# Recognizing a Mixed Polar and Aromatic Surface on a DUF4177 Protein

The DUF4177 domain-containing protein from Clostridiaceae presents a largely helical site where charges of both signs lie among aromatic and aliphatic side chains. An antibody must cover the nonpolar surface while compensating the polar groups for the water it displaces.

Target sequence: MKWEYKVFTLEHFYSLNKSLDVEETLNNYGKNGWELVGVLQKHNPTLGVSCKLDSDSIVFKRQVGQ

Starting antibody Fv: VH: EVQLVQSGAEVKKPGESLKISCKGSGYTSDEYNVGWVRQMPGKGLEWMGIIIVFNSATRYSPSFQGQVTISADKSITTAYLQWSSLKASDTAMYYCARDDPEKHPQFAYWGQGTLVTVSS VL: DIVMTQTPLSSPVTLGQPASISCRSSQSLLNIFGNNVLSWLQQRPGQPPRLLIYKASNRASGVPDRFSGSGAGTDFTLKISRVEAEDVGVYYCMQDNGKPWTFGGGTKVEIK

Predicted complex (target, then binder):
């Protein structure tokens, strides 16, 4: 079982989806198989992110090859 | 290089349907918006609506709500603008535009335009 | 709707001289991330619009440095430091901070 991920900065996500409210936006992502994983904070060691983050980011996942 | 190529000019009669296209190339992301803009002869730019291609959500300017349908087929990187019944007042140049998600600029890329002429 | 008001409507300019175009919005264009979401477009005669400036002051790729944008909140300015013949056309401001997205009425730059 493989997962694919989408990562947006919060500003990018806001810019991409700003014409919709948050619940409507999340439901539209869900219709396309994307599950919200959470938010990666720039300095959030709990998520184990070792890469450089310029700002807080929102993460979705979806199964590959259903 | 990102390019947007629109379908060719159309000459139609009132009451006919029409679907025009905007095909993108030169990019690999599906995380973008496509907007449609009308320019009536000798007039300024009017924003008609937008599609958020990633999730197919659409929003329309109030002046165009119910007047047109915006859609996309992301498998071929193409957005569409569609009328079920054209009017003579729909005679205009129609542009598509998309944002540049790397820099978050609005309408960084524009198509060449599609001239739609509706006359008896 | 956010109303975008441009002045002047027409700007005849001598080649090599500066031009200045004003855009005023009926509401602040500052978003929650601290960016003024105001763009400037150029439309040369017979051509599609072209992005010049985004987020009030950032030049788009390939735009000469004689174009500059400034302003914040509700008042914005596009300047051309030295007008060239290729700069003839109509310039539009555009906001993307509200619904629906709106354009200014345009300013025609022409050589006198």
């Amino acid at each position: 079982m493989k997962w694919e991920y989408k990562v947006f900065t919060l500003e990018h996500f806001y810019s991409l989806n700003k014409s919709l409210d948050v619940e409507e936006t999340l439901n539209n992502y869900g219709k396309n198989g994307w599950e919200l994983v959470g938010v990666l904070q720039k300095h959030n060691p709990t998520l184990g992110v070792s890469c450089k983050l310029d700002s807080d980011s929102i993460v979705f996942k979806r199964q590959v090859g259903q | 290089e990102v390019q947007l190529v629109q379908s060719g000019a159309e000459v139609k009669k009132p009451g006919e349907s029409l679907k025009i296209s905007c095909k993108g190339s030169g990019y690999t992301s599906d995380e973008y918006n496509v907007g449609w803009v009308r320019q009536m002869p000798g007039k300024g730019l009017e924003w008609m609506g937008i599609i958020i291609v990633f999730n197919s959500a659409t929003r329309y300017s109030p002046s165009f709500q119910g007047q047109v349908t915006i859609s996309a087929d992301k498998s071929i990187t193409t957005a569409y603008l569609q009328w079920s019944s054209l009017k003579a007042s729909d005679t205009a140049m129609y542009y598509c535009a998309r944002d540049d998600p790397e820099k978050h600029p609005q309408f960084a890329y524009w198509g060449q335009g599609t001239l739609v002429t509706v006359s008896s | 709707d956010i109303v975008m008001t441009q002045t002047p409507l027409s700007s005849p300019v001598t080649l090599g001289q500066p031009a200045s175009i004003s855009c005023r919005s009926s509401q602040s264009l500052l978003n929650i991330f601290g960016n003024n979401v105001l763009s400037w477009l150029q439309q040369r005669p017979g051509q599609p619009p072209r992005l010049l400036i985004y987020k009030a002051s950032n030049r788009a790729s390939g735009v000469p440095d004689r174009f500059s944008g400034s302003g914040a909140g509700t008042d914005f300015t596009l300047k051309i430091s030295r007008v060239e013949a290729e700069d003839v056309g109509v310039y539009y401001c555009m906001q993307d901070n509200g619904k629906p997205w709106t354009f200014g009425g345009g300013t025609k730059v022409e050589i006198k």

All structures and effects on binding described here are computed, not measured. Numbering is sequential along each chain and follows no antibody convention. Each design is compared with the running best, initially the starting Fv, and a substitution is carried forward only where stated.

## 1. Heavy Asn33 to Thr

Heavy Asn33 to Thr is predicted to weaken binding. In CDR-H1, the asparagine hydrogen-bonds to the backbone of target Leu16. Threonine rests against that leucine without the bond, perhaps because its hydroxyl cannot reach as far as the amide.

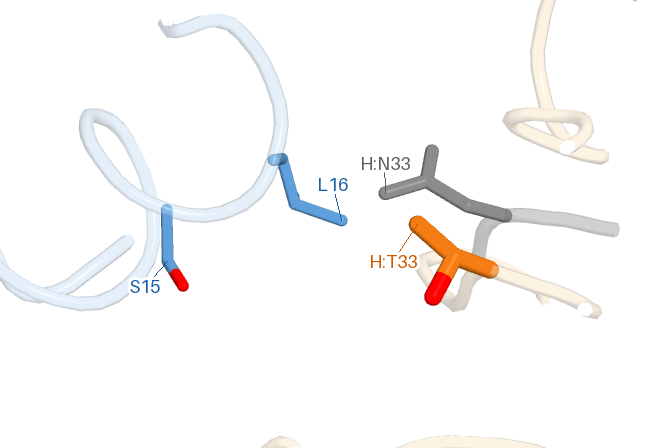
Heavy Asn33 (gray) to Thr (orange), with target Ser15 and Leu16 in blue. These views use one predicted model apiece and draw its polar contacts as dashes; some don't hold up in repeat predictions, and the text doesn't count them.

## 2. Light Asp96 to Thr

For light Asp96 to Thr, the predicted direction of binding is downward. The CDR-L3 aspartate forms a salt bridge with target Lys18. Threonine cannot be placed reliably, but the missing negative charge is a likely cost.

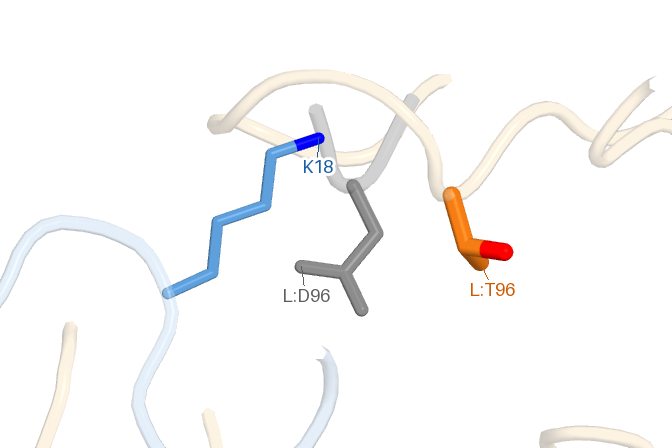
Light Asp96 to Thr, with target Lys18.

## 3. Heavy Asn33 to Phe

With heavy Asn33 changed to Phe, modelled binding falls. A phenyl ring cannot reproduce the hydrogen bond to the backbone of target Leu16. Its position is uncertain, so any further penalty from crowding is conjecture.

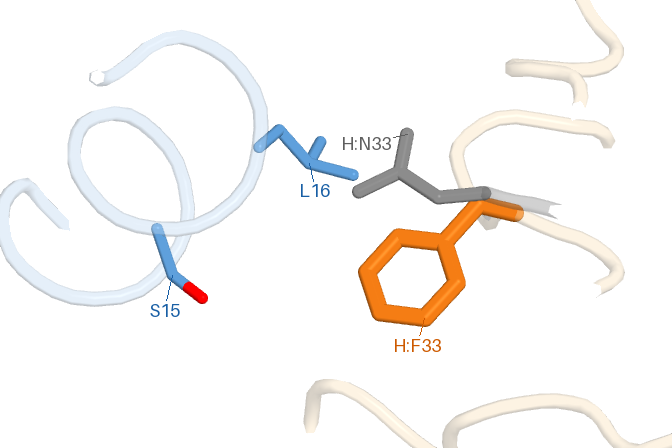
Heavy Asn33 to Phe, with target Ser15 and Leu16.

## 4. Heavy Tyr32 to Arg

Think of heavy Tyr32 to Arg as a predicted downgrade to binding. This CDR-H1 tyrosine only grazes target Leu16, and arginine has no dependable placement. The contacts do not explain the loss.

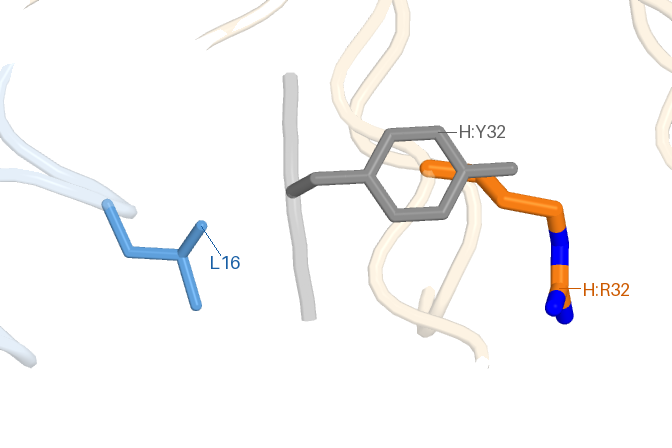
Heavy Tyr32 to Arg, laid onto the earlier design's pose, with target Leu16.

## 5. Light Lys99 to Val

In the calculations, light Lys99 to Val leaves binding about unchanged. The CDR-L3 lysine lies against target Ser19, whereas valine just brushes target Lys18. The original contact appears to contribute little here.

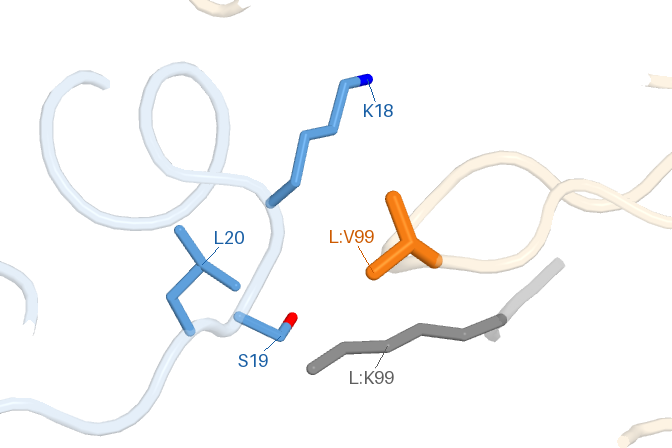
Light Lys99 to Val, with target Lys18, Ser19 and Leu20.

## 6. Heavy Ile52 to Asp

Heavy Ile52 to Asp sends predicted binding downward. The CDR-H2 isoleucine makes glancing contact with target Leu16 and Asn17. Aspartate's position is unresolved, though a carboxylate near the leucine might give up water without gaining a partner.

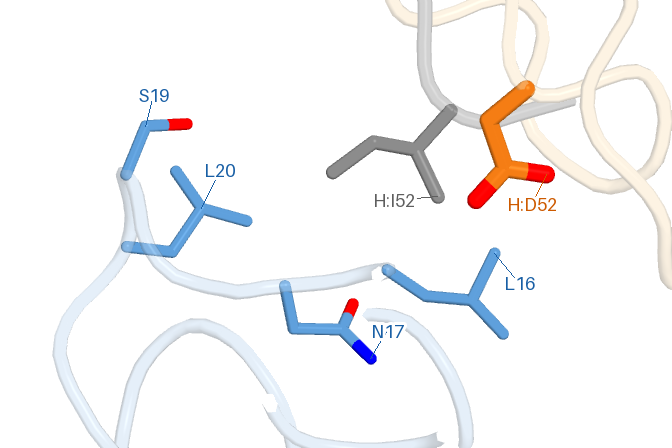
Heavy Ile52 to Asp, with target Leu16, Asn17, Ser19 and Leu20.

## 7. Heavy Asn33 to Val

With Val in place of heavy Asn33, expected binding falls. Valine has no well-defined placement, and its side chain cannot hydrogen-bond to the backbone of target Leu16. Roughly matching asparagine's size seems insufficient.

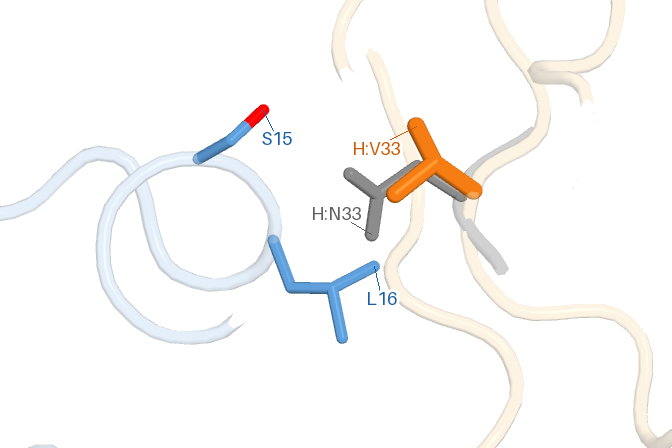
Heavy Asn33 to Val, with target Ser15 and Leu16.

## 8. Heavy Arg59 to Glu

Heavy Arg59 to Glu counts as a downgrade to computed binding. The CDR-H2 arginine touches target Ser19 and forms a salt bridge with target Glu24. Glutamate only skims target Ser19 and Leu20, and may be repelled by the former partner. A new backbone hydrogen bond between light Asp96 and target Lys18 apparently fails to compensate.

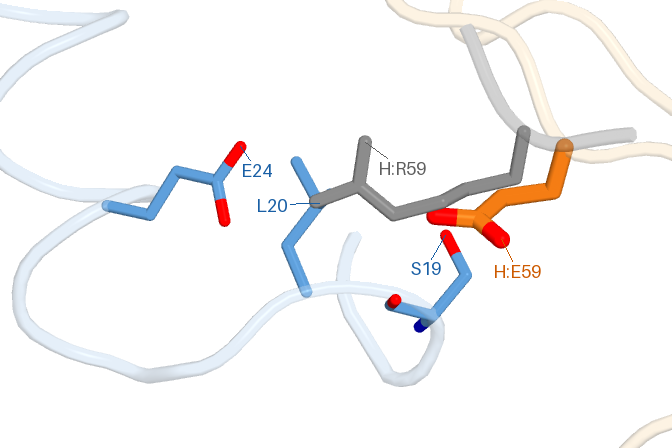
Heavy Arg59 to Glu, with target Ser19, Leu20 and Glu24.

## 9. Light Val37 to Asp

Light Val37 to Asp is predicted to strengthen binding greatly. The CDR-L1 valine has no persistent contact with the target. Aspartate hydrogen-bonds to target Tyr14 and forms a salt bridge with target Lys18, and satisfying both with one carboxylate plausibly explains the gain.

Elsewhere, heavy Ile52 settles against target Leu16, heavy His104 gains a backbone hydrogen bond with target Ser15, and heavy Ala57 replaces heavy Asn55 against target Asn28. The substitution is carried forward in the new running best.

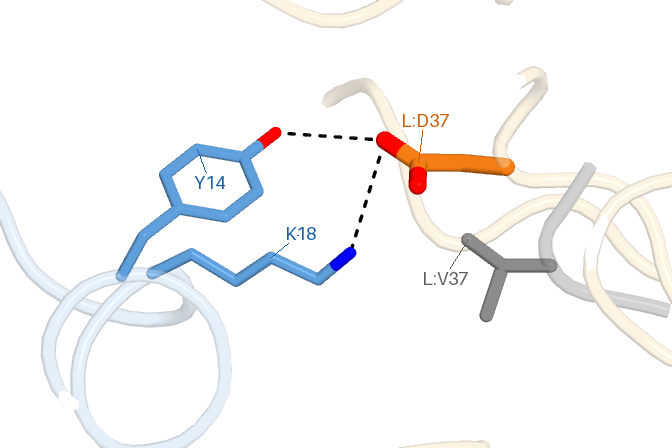
Light Val37 to Asp, with target Tyr14 and Lys18.

## 10. Light Asp96 to Met

For light Asp96 to Met, the predicted direction is steeply downward. Methionine keeps the backbone hydrogen bond with target Lys18 but loses the salt bridge and packing. Heavy-chain contacts with target Phe8, Leu16 and Ser19 also lapse, although heavy Asn55 regains target Asn28. As with threonine, the lost charge probably matters, even with light Asp37 now beside the same lysine.

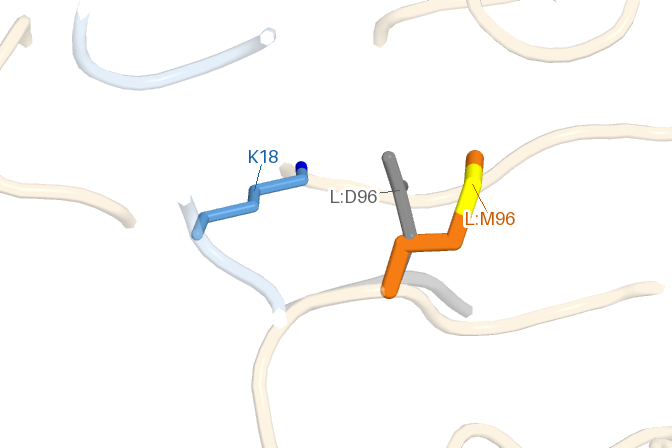
Light Asp96 to Met, with target Lys18.

## 11. Heavy Asn33 to Ser

With heavy Asn33 changed to Ser, modelled binding falls sharply. Asparagine both hydrogen-bonds to and leans on target Leu16, which serine scarcely reaches. Heavy His104 and Gln106 also lose their hydrogen bonds to target Ser15. Taken together, the substitutions here suggest that the amide's reach and polarity are both needed.

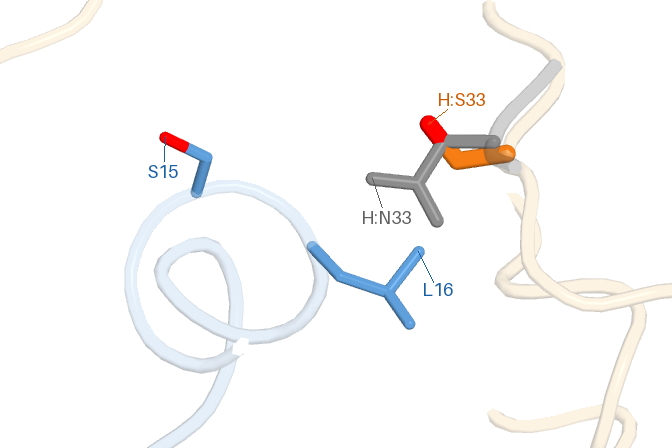
Heavy Asn33 to Ser, with target Ser15 and Leu16.

## 12. Heavy Arg59 to Asn

Think of heavy Arg59 to Asn as roughly neutral for predicted binding. Like arginine in the running best, asparagine hydrogen-bonds to the backbone of target Ser19 and lies against that residue and target Leu20. The salt bridge to target Glu24 disappears and so seems dispensable. Glutamate's earlier penalty more likely reflects repulsion or poorer packing.

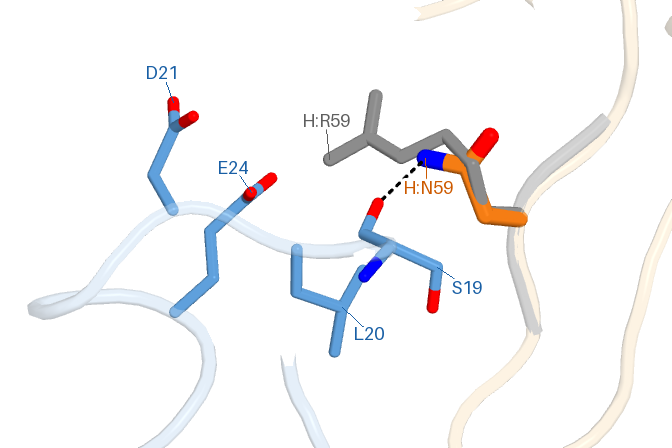
Heavy Arg59 to Asn, with target Ser19, Leu20, Asp21 and Glu24.

## 13. Heavy Asn55 to Leu

In the calculations, heavy Asn55 to Leu strengthens binding. The CDR-H2 asparagine has only marginal contact with target Asn17, Asn28, Tyr29 and Asn32. Leucine fits against target Asn28 and Tyr29 and makes a backbone hydrogen bond with target Asn32. Its nonpolar side chain probably suits the tyrosine ring better. It joins light Asp37 in the running best.

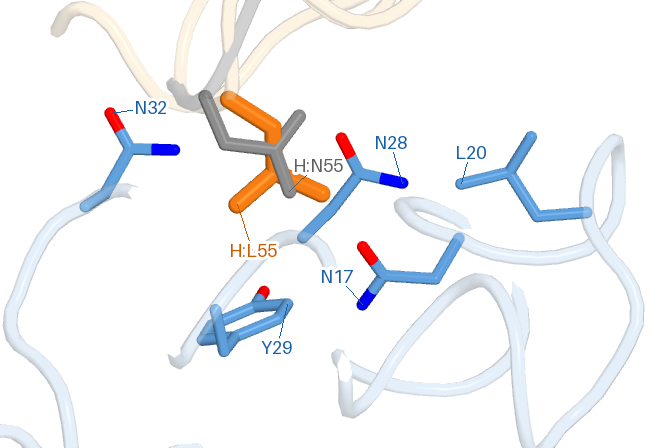
Heavy Asn55 to Leu, with target Asn17, Leu20, Asn28, Tyr29 and Asn32.

## 14. Light Trp101 to Glu

Light Trp101 to Glu moves predicted binding in no clear direction. In CDR-L3, packing against target Lys18 and Ser19 gives way to a hydrogen bond with that serine. CDR-H3 contacts also shift, as heavy Pro101 and Glu102 take over from heavy His104 and Gln106 around target His12 and Ser15. The gains and losses may cancel.

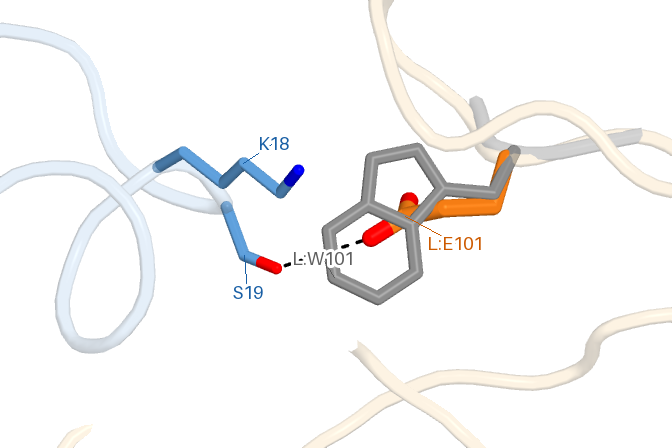
Light Trp101 to Glu, with target Lys18 and Ser19.

## 15. Heavy Phe54 to Asp

With Asp in place of heavy Phe54, computed binding falls. The CDR-H2 ring nestles among target Lys6, Phe8, Tyr29 and Trp34. Aspartate offers only a salt bridge to the lysine, apparently a poor exchange for covering an aromatic cluster.

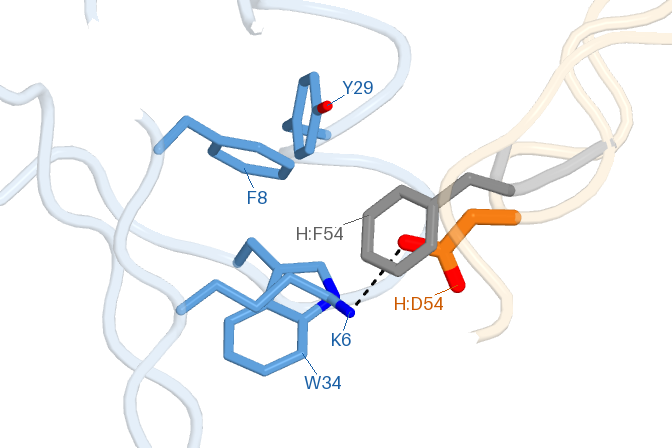
Heavy Phe54 to Asp, with target Lys6, Phe8, Tyr29 and Trp34.

## 16. Heavy Gln106 to Ala

Heavy Gln106 to Ala amounts to a near-neutral substitution for predicted binding. Alanine loses the CDR-H3 glutamine's hydrogen bond to the backbone of target Ser15, and heavy His104 loses its packing. New contacts from heavy Pro101 and Glu102 to target His12, Ser15 and Leu16 may make up the difference.

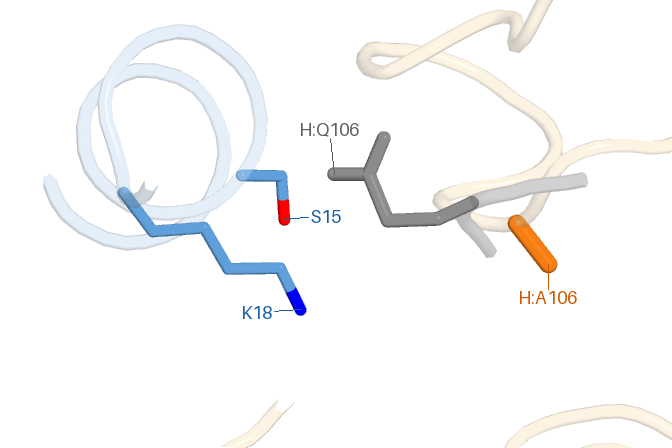
Heavy Gln106 to Ala, with target Ser15 and Lys18.

## 17. Heavy Ile52 to His

Heavy Ile52 to His is predicted to weaken binding. Isoleucine now sits against target Leu16 and Leu20, and histidine trades the latter for a hydrogen bond to target Asn17. Although CDR-H1 gains polar contacts, heavy Phe54 loses target Phe8 and heavy Leu55 loses its bond to target Asn32. Together with the aspartate result, this suggests that the target's leucines prefer a nonpolar neighbor.

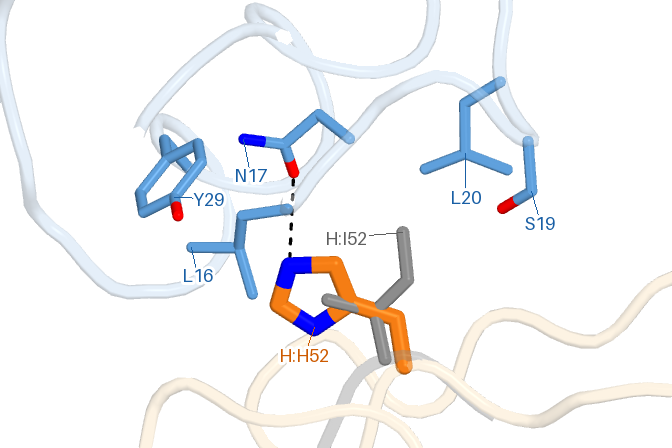
Heavy Ile52 to His, with target Leu16, Asn17, Ser19, Leu20 and Tyr29.

## 18. Light Asn35 to Arg

For light Asn35 to Arg, predicted binding stays about level. In CDR-L1, a hydrogen bond to target Glu11 becomes a salt bridge with added packing. However, light Lys55 loses its own bridge to that glutamate and sits near the like charge of target Lys18, while light Asp37 loses its bond to target Tyr14. Arginine seems to replace an ion pair without net benefit.

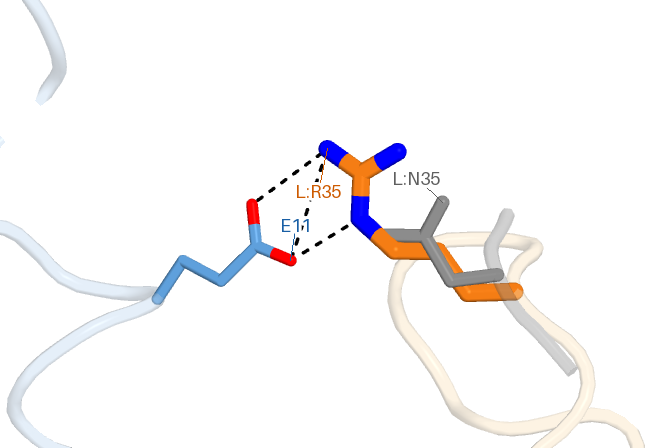
Light Asn35 to Arg, with target Glu11.

## What this target wants from a binder

The best design overall carries light Val37 to Asp and heavy Asn55 to Leu. It is predicted to bind far better than the start, and its interface is modelled with confidence.

Final sequence: VH: EVQLVQSGAEVKKPGESLKISCKGSGYTSDEYNVGWVRQMPGKGLEWMGIIIVFLSATRYSPSFQGQVTISADKSITTAYLQWSSLKASDTAMYYCARDDPEKHPQFAYWGQGTLVTVSS VL: DIVMTQTPLSSPVTLGQPASISCRSSQSLLNIFGNNDLSWLQQRPGQPPRLLIYKASNRASGVPDRFSGSGAGTDFTLKISRVEAEDVGVYYCMQDNGKPWTFGGGTKVEIK

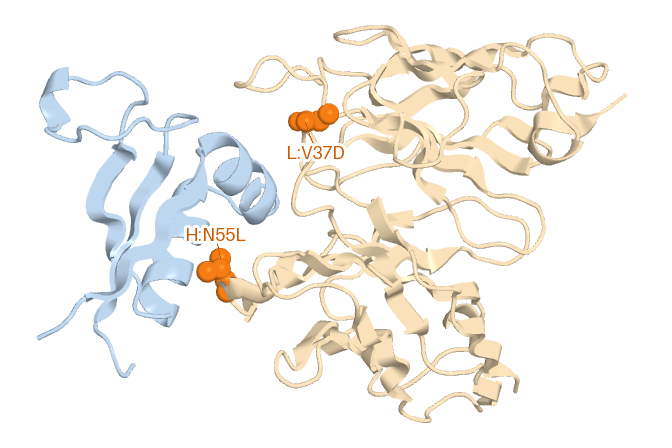
The final complex, with the target pale blue, the binder pale orange, and light Asp37 and heavy Leu55 as orange spheres.

The predictions favor carboxylates at light 37 and 96, both paired with target Lys18, and asparagine at heavy 33 to bond with the backbone of target Leu16. In CDR-H2 they favor nonpolar side chains: isoleucine at heavy 52 against target Leu16 and Leu20, phenylalanine at heavy 54 in the aromatic cluster, and leucine at heavy 55 beside target Tyr29.

Light 35, 99 and 101 and heavy 106 each tolerate the one alternative tried, and heavy 59 accepts arginine or asparagine. The predictions argue against acids at heavy 52, 54 or 59, histidine at heavy 52 and arginine at heavy 32. Above all, they discourage giving up the heavy Asn33 amide or the light Asp96 charge.